Edits to a minibinder against a response regulator from Gammaproteobacteria

Target sequence: MKNILIIEDDSFKADSLEQFLIQYNSKADIKIAGSLAEAINSVNREVFDLILVDMAIPSHPSVAGGGAPTSLLTGGIDVLLELNYLNRKDPCIVVTQYPDIDISGKFYDLKQAKFEFKDQLGCDVIDCIEYKEGESSWQHSLKNILDEL

Starting binder sequence: GEEEVYEIIDEILEIEEELFQLIAILKNAKDKESRREASEEVQKLMEELQKEIEKLADEFDGFDVDEDLKLFFERLYRTAEYLIELIEKKMDR

The site on the response regulator combined hydrophobic residues (Leu36, Ala37, Ile40, Leu81, Leu121) with charged ones (Arg45, Asp78, Glu82) and loops carrying His60, Val63, Thr70, Leu72 and Ser104. The 93-residue binder lay against it with its first and third helices. No experimental measurements were used; all structures and binding effects were computational predictions. Each step edited the best binder so far, called the reference, and was compared with it.

Variant Ile15Val + Arg78His had increased predicted affinity relative to the starting design. On helix 3, binder Arg78 had formed a salt bridge with target Glu82 and rested on Tyr85, whereas histidine only grazed Tyr85. Binder Leu71 and Arg75 gained packing against target Asn41 and Tyr85, respectively, while position 15 made no lasting contact in either form. The Arg78 bridge thus appeared dispensable, and both edits were carried forward.

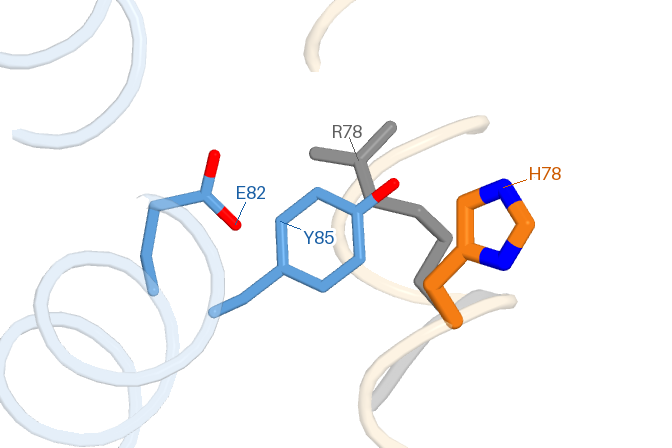
Arg78His, with the old side chain in gray, the new one in orange, and target Glu82 and Tyr85 in blue. The close-ups each come from a single predicted structure, whose polar contacts are dashed; the text counts only contacts that most of the models share.

The computed effect of Tyr6His + Phe20Thr was strongly unfavorable for binding. On helix 1, Tyr6 had lain against target His60 and Val63, and Phe20 against target Ile77, Ser104 and Leu121. The variant could not be placed reliably on the target. Smaller, more polar side chains may have removed needed hydrophobic surface, although the two edits were not separated.

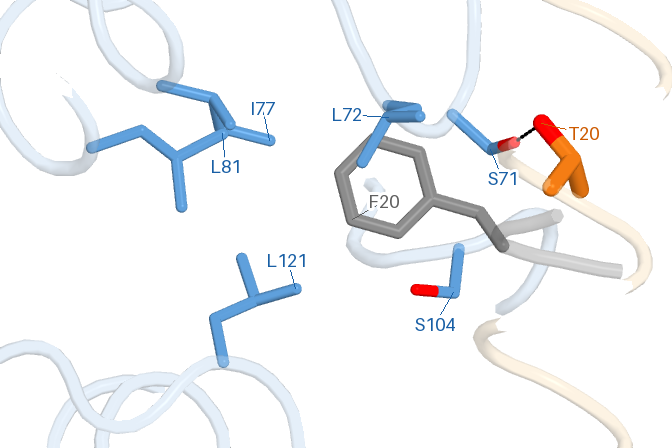
Phe20Thr, with target residues including Ile77, Leu81, Ser104 and Leu121.

For Glu67Asp + Arg75Ala + Tyr82Phe, predicted binding was much higher. Binder Ala75 stayed against target Ile40 and Glu82 without the arginine's salt bridge to Glu82 or its contact with Tyr85. Binder Phe82 retained target Leu81 and packed against Leu121, replacing the tyrosine's hydrogen bond to that residue's backbone. Binder Asp67 just reached target Arg45. Helix 3 may have fitted better with a less polar, less crowded face, and all three edits entered the reference.

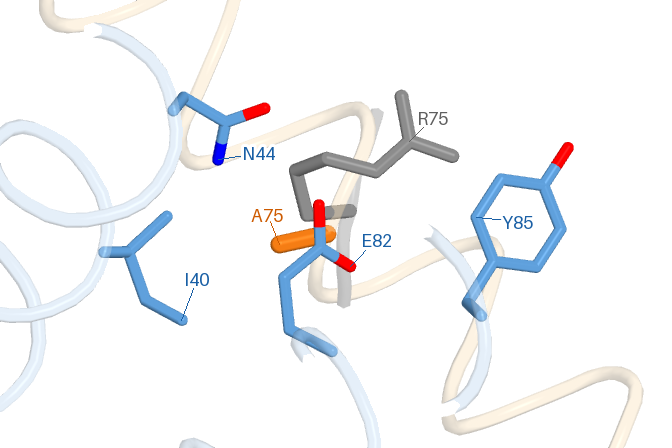
Arg75Ala, with target Ile40, Asn44, Glu82 and Tyr85.

The prediction for Ala24Pro + Asp68Thr + Phe82Val was a large loss of binding. Binder Thr68 hydrogen-bonded to target Asn41 but lacked the aspartate's salt bridge to Arg45. Binder Val82 only brushed target Leu81 and Tyr85. Proline, which has no amide hydrogen and tends to distort helices, lost the backbone hydrogen bond between position 24 and target Ser104. Any of these changes could have contributed.

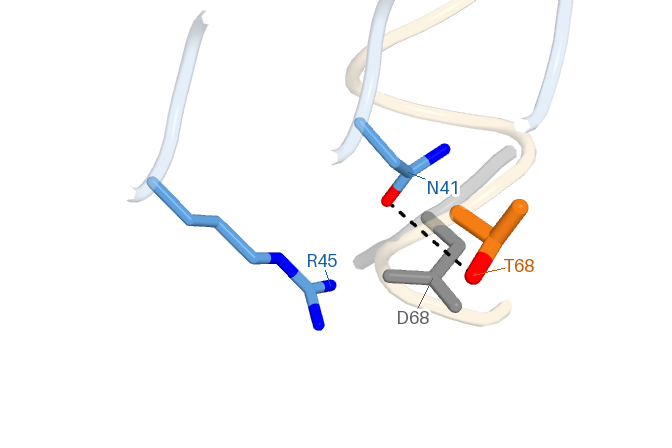
Asp68Thr, with target Asn41 and Arg45.

With Phe20Leu + Gln21Lys, the target was expected to be held about equally tightly, so the reference stood. Binder Phe20 had packed against target Ser104 and made a backbone hydrogen bond with Gly105; leucine made only light contacts, including Ile77 and Leu121. Binder Lys21 exchanged the glutamine's hydrogen bond to target Asp102 for packing against Gly105. An aromatic ring therefore seemed unnecessary at position 20.

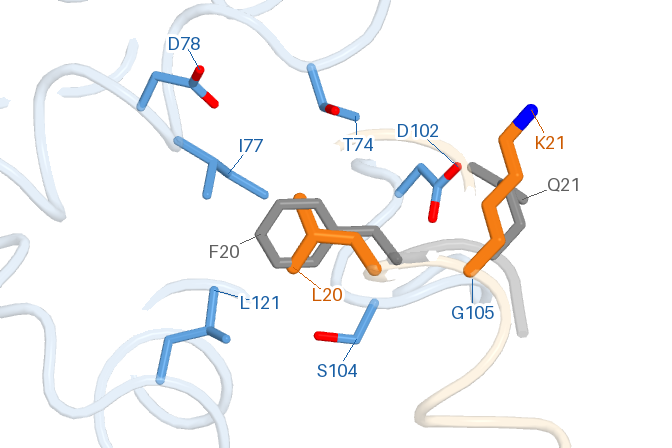
Phe20Leu + Gln21Lys, with target residues including Ile77, Asp102, Ser104 and Gly105.

Variant Ala24Gln + Lys27His roughly matched the reference in predicted affinity and was not kept. Binder Gln24 spread over target Ser104, Gly105 and Lys106, but the backbone hydrogen bonds from positions 20 and 24 to that loop disappeared. Binder His27 lost the lysine's faint contact with target Gln120. The added packing may have offset these losses.

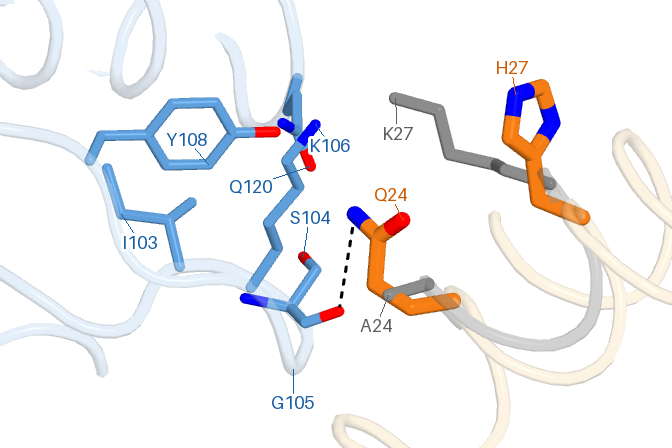
Ala24Gln + Lys27His, with target residues including Ser104, Gly105, Lys106 and Gln120.

The modelled effect of Ala24Val + Phe72Ile was unfavorable for binding. Binder Phe72 had covered target Leu36, Ala37 and Ile40, whereas isoleucine retained only Ala37. Binder Val24 stayed against target Ser104 and Gly105, although hydrogen bonds to that region were lost. Poorer coverage of the hydrophobic patch by a shorter, branched side chain was a plausible cause, but valine may have shared the cost.

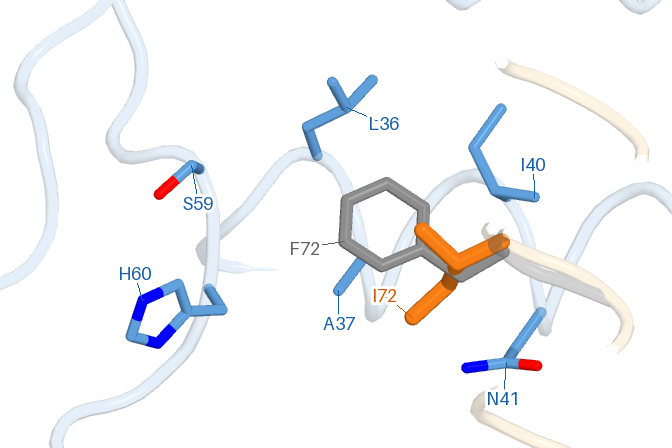
Phe72Ile, with target residues including Leu36, Ala37 and Ile40.

For Phe72Tyr + Phe82Ile, computed binding was lower. Binder Tyr72 gained a hydrogen bond to the backbone of target Ser59 but left Ile40. Binder Ile82 kept target Leu81 but lost Leu121, and helix 1 also shed contacts. The new hydrogen bond apparently did not make up for the reduced hydrophobic packing.

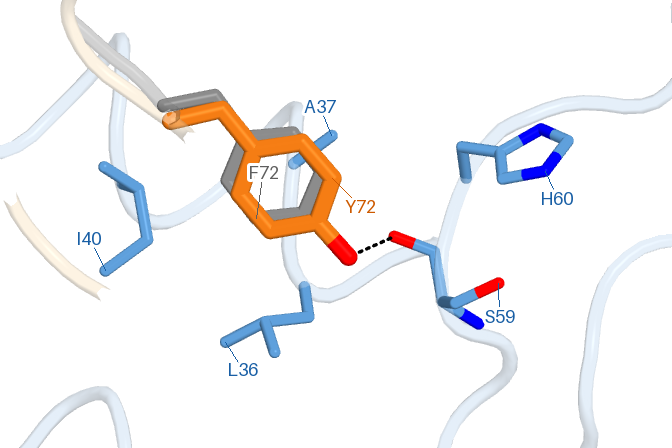
Phe72Tyr, with target Leu36, Ala37, Ile40, Ser59 and His60.

The binding prediction for Tyr6Phe + Leu13Tyr + Asp68Leu was a large loss. Binder Leu13 had sat among target Leu36, Ser59 and Leu72, where tyrosine might have been too bulky. Leucine at 68 could not replace the charge pairing with target Arg45, while position 6, previously against target His60 and Val63, lost only a hydroxyl. No dependable model of the complex emerged, so these explanations remained tentative.

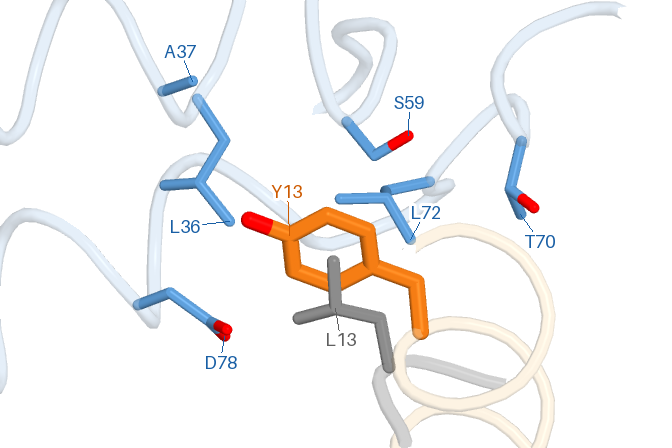
Leu13Tyr laid onto the earlier design's pose, with target residues including Leu36, Ser59 and Leu72.

With Leu13Tyr + Asp68Tyr + Thr79Arg, the target was predicted to be held far more weakly. Binder Tyr13 kept only target Leu72, and binder Tyr68 lay against target Ala37 and Asn41 without bridging to Arg45. Binder Arg79 turned the threonine's light contacts with target Asp78 and Leu81 into packing and added a salt bridge to Asp78. Binder Asp10 and Glu14 lost contacts with target Thr70, suggesting that the larger residues disturbed the seating of helix 1.

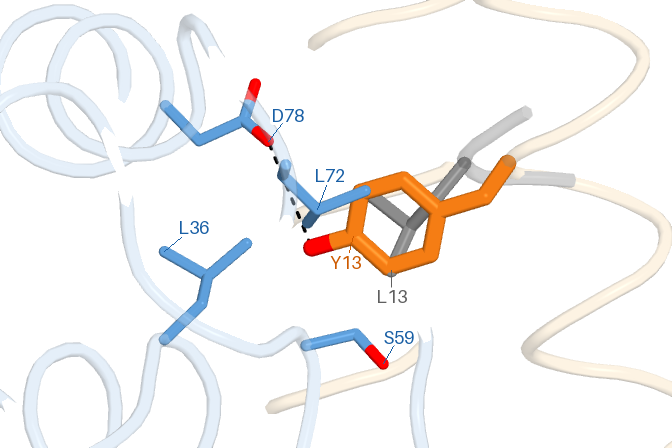
Leu13Tyr, with target Leu36, Ser59, Leu72 and Asp78.

Variant Leu49Ser + Arg93Gln had greatly increased predicted affinity and became the reference. Neither position, in helix 2 and at the C terminus, had a stable target contact before or after. Elsewhere, binder Tyr6 gained target Gly66, binder Phe72 gained target Ser59, and binder Asp10 moved its hydrogen bonding from target Ser59 and His60 to Thr70. The helices may have shifted subtly, but the contacts did not explain so large a gain.

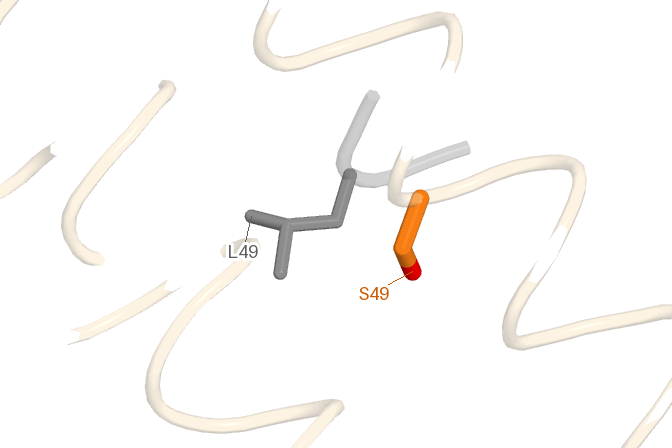
Leu49Ser, with the old binder laid onto the new pose and no target residue close enough to draw.

The predicted effect of Glu3Gln + Asp66Ser was essentially neutral, leaving the reference unchanged. Binder position 3 lost a marginal contact with target Gly65, and loop position 66 had no persistent partner with either side chain. Both negative charges seemed peripheral to the interface.

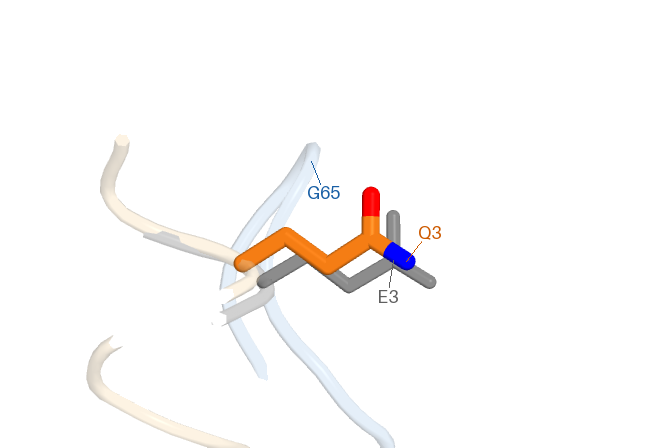
Glu3Gln, with target Gly65.

For Glu3Gln + Lys27Arg, modelled binding was about steady, and the edits were set aside. Binder Arg27 hydrogen-bonded to the backbone of target Ser104, replacing the lysine's slight contacts with Tyr108 and Gln120. Binder Gln3 skimmed target glycines 65 to 67. A hydrogen bond from a long, flexible side chain may have offered little advantage over one to water.

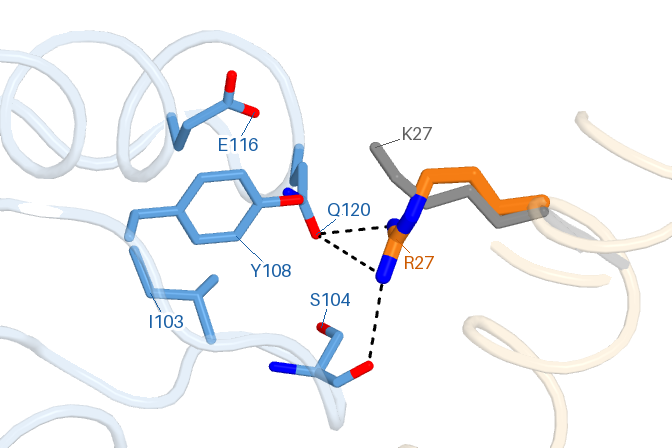
Lys27Arg, with target residues including Ser104, Tyr108 and Gln120.

The binding prediction for Tyr6Phe + Asp68Asn was no appreciable change, and the reference was retained. Binder Phe6 kept the tyrosine's packing against target His60, Val63 and Gly66, suggesting that the hydroxyl mattered little. Binder Asn68 remained against target Asn41 and replaced the salt bridge to Arg45 with a hydrogen bond. A polar link to Arg45, which the threonine and tyrosine variants had lacked, may have sufficed without a charge.

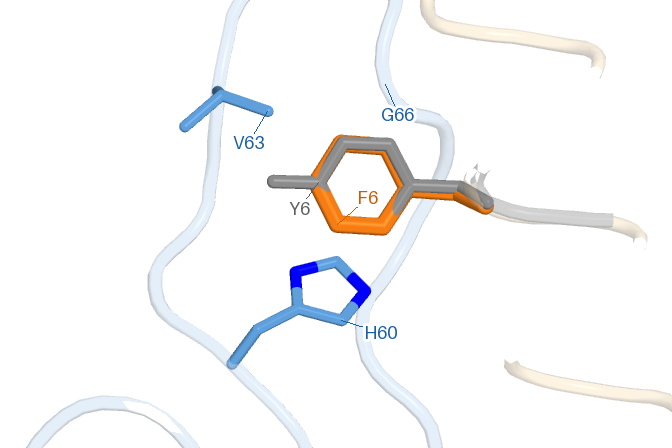
Tyr6Phe, with target His60, Val63 and Gly66.

With Glu2Leu + Asp10Met, the target was expected to be held about as tightly as before, and neither edit was adopted. Binder Met10 traded a hydrogen bond to target Thr70 for packing against His60 and Thr70. Binder Leu2 settled against target Gly65, which glutamate had only grazed, while binder Phe72 lost target Ser59. Position 10 appeared to accept either a polar or a flexible nonpolar contact.

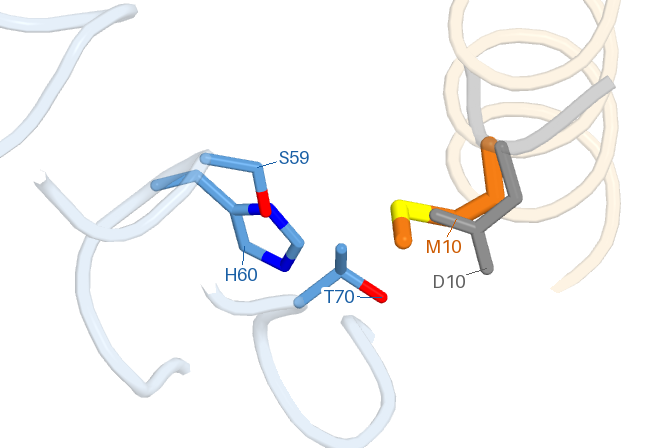
Asp10Met, with target Ser59, His60 and Thr70.

Variant Asp10Trp + Ala75Tyr had sharply decreased predicted affinity. Binder Trp10 leaned on target Thr70 in place of the hydrogen bond. Binder Tyr75 kept target Ile40 and Glu82, packed against Asp78 and hydrogen-bonded to its backbone, while binder Phe72 lost target Ser59. The contacts alone did not explain the drop. Crowding at 75 would have been consistent with the earlier gain when alanine replaced arginine, but tryptophan could also have been responsible.

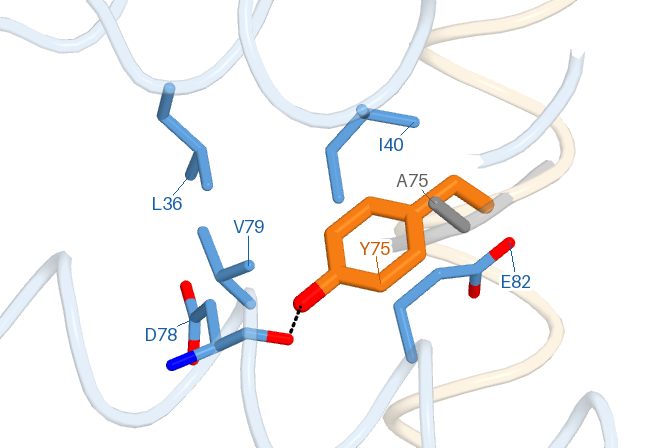
Ala75Tyr, with target residues including Ile40, Asp78 and Glu82.

The computed effect of Glu3Gln + Leu71Ala was close to neutral for binding, so the reference stayed. Binder Leu71 had rested on target Asn44, whereas alanine only brushed Ile40, Asn41 and Asn44. Position 3 still grazed target Gly65. New contacts from binder Phe72 to target His60 and from binder His78 to target Glu82 may have compensated for the smaller side chain.

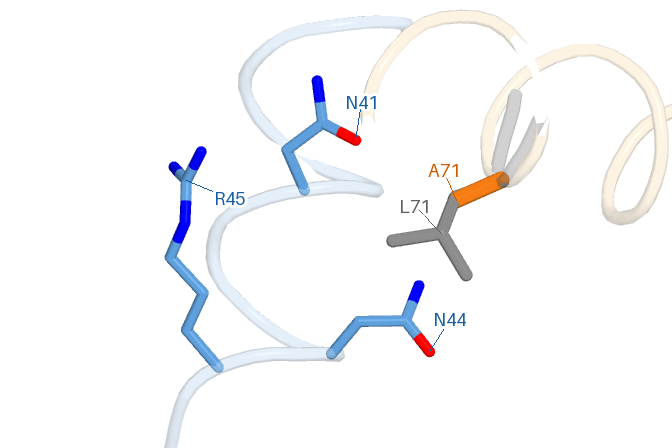
Leu71Ala, with target Asn41, Asn44 and Arg45.

For Ala24Asp + Asp67Glu, predicted binding was roughly steady, and the pair was not carried forward. Binder Asp24 extended the alanine's light contact with target Ser104 to Gly105 and Lys106, and position 67 remained barely within reach of target Arg45. Binder Lys27 and His78 gained hydrogen bonds to target Ser104 and Glu82, respectively, without evident benefit. Both edited residues probably lay too loosely on the target to matter much.

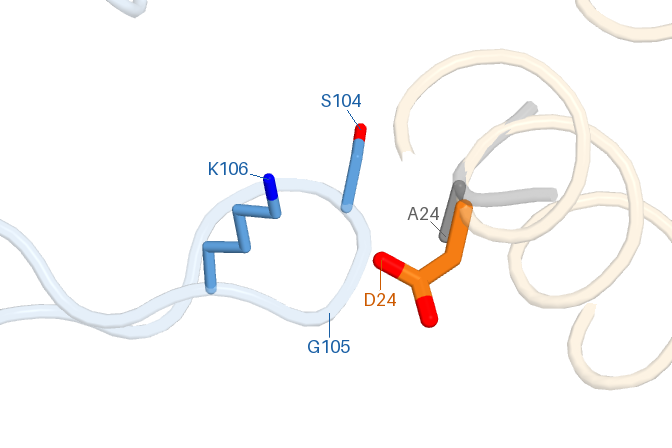
Ala24Asp, with target Ser104, Gly105 and Lys106.

The best design overall carried Ile15Val + Leu49Ser + Glu67Asp + Arg75Ala + Arg78His + Tyr82Phe + Arg93Gln and was predicted to bind far better than the starting design.

Final binder sequence: GEEEVYEIIDEILEVEEELFQLIAILKNAKDKESRREASEEVQKLMEESQKEIEKLADEFDGFDVDDDLKLFFEALYHTAEFLIELIEKKMDQ

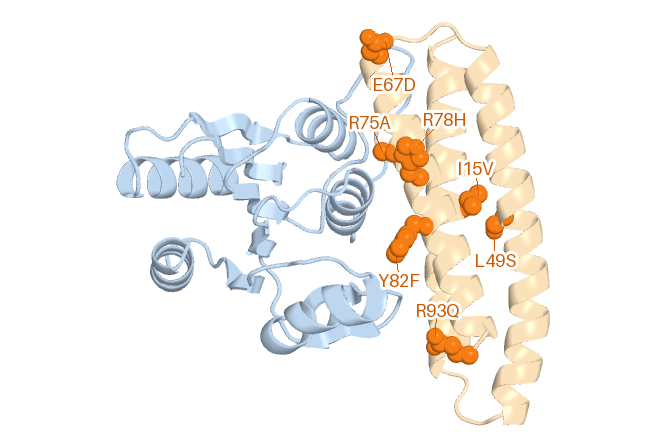
The final complex, with the target in pale blue, the binder in pale orange and side chains that differ from the start as orange spheres.

Because edits always came in groups, the preferences of single positions were inferences. On binder helix 3, the predictions favored phenylalanine at 72 against target Leu36 and Ala37, phenylalanine at 82 against target Leu81, and a small residue at 75 facing target Ile40 and Glu82. They also favored aspartate or asparagine at 68 to engage target Asn41 and Arg45, and histidine at 78 beside target Tyr85. On helix 1, they favored tyrosine or phenylalanine at 6 against target His60 and Val63, leucine at 13 against target Leu72, and phenylalanine or leucine at 20 near target Ser104. Away from the interface, binder Ser49 and Gln93 were favored together, for unclear reasons.

Added hydrogen bonds or salt bridges were no guarantee of better predicted binding. The binder residues to avoid, each seen only in variants predicted to bind more weakly, were bulky ones (Trp10, Tyr13, Tyr75, Arg79), smaller polar ones in place of packing rings (His6, Thr20), proline or valine at 24, threonine, leucine or tyrosine at 68, isoleucine or tyrosine at 72, and valine or isoleucine at 82.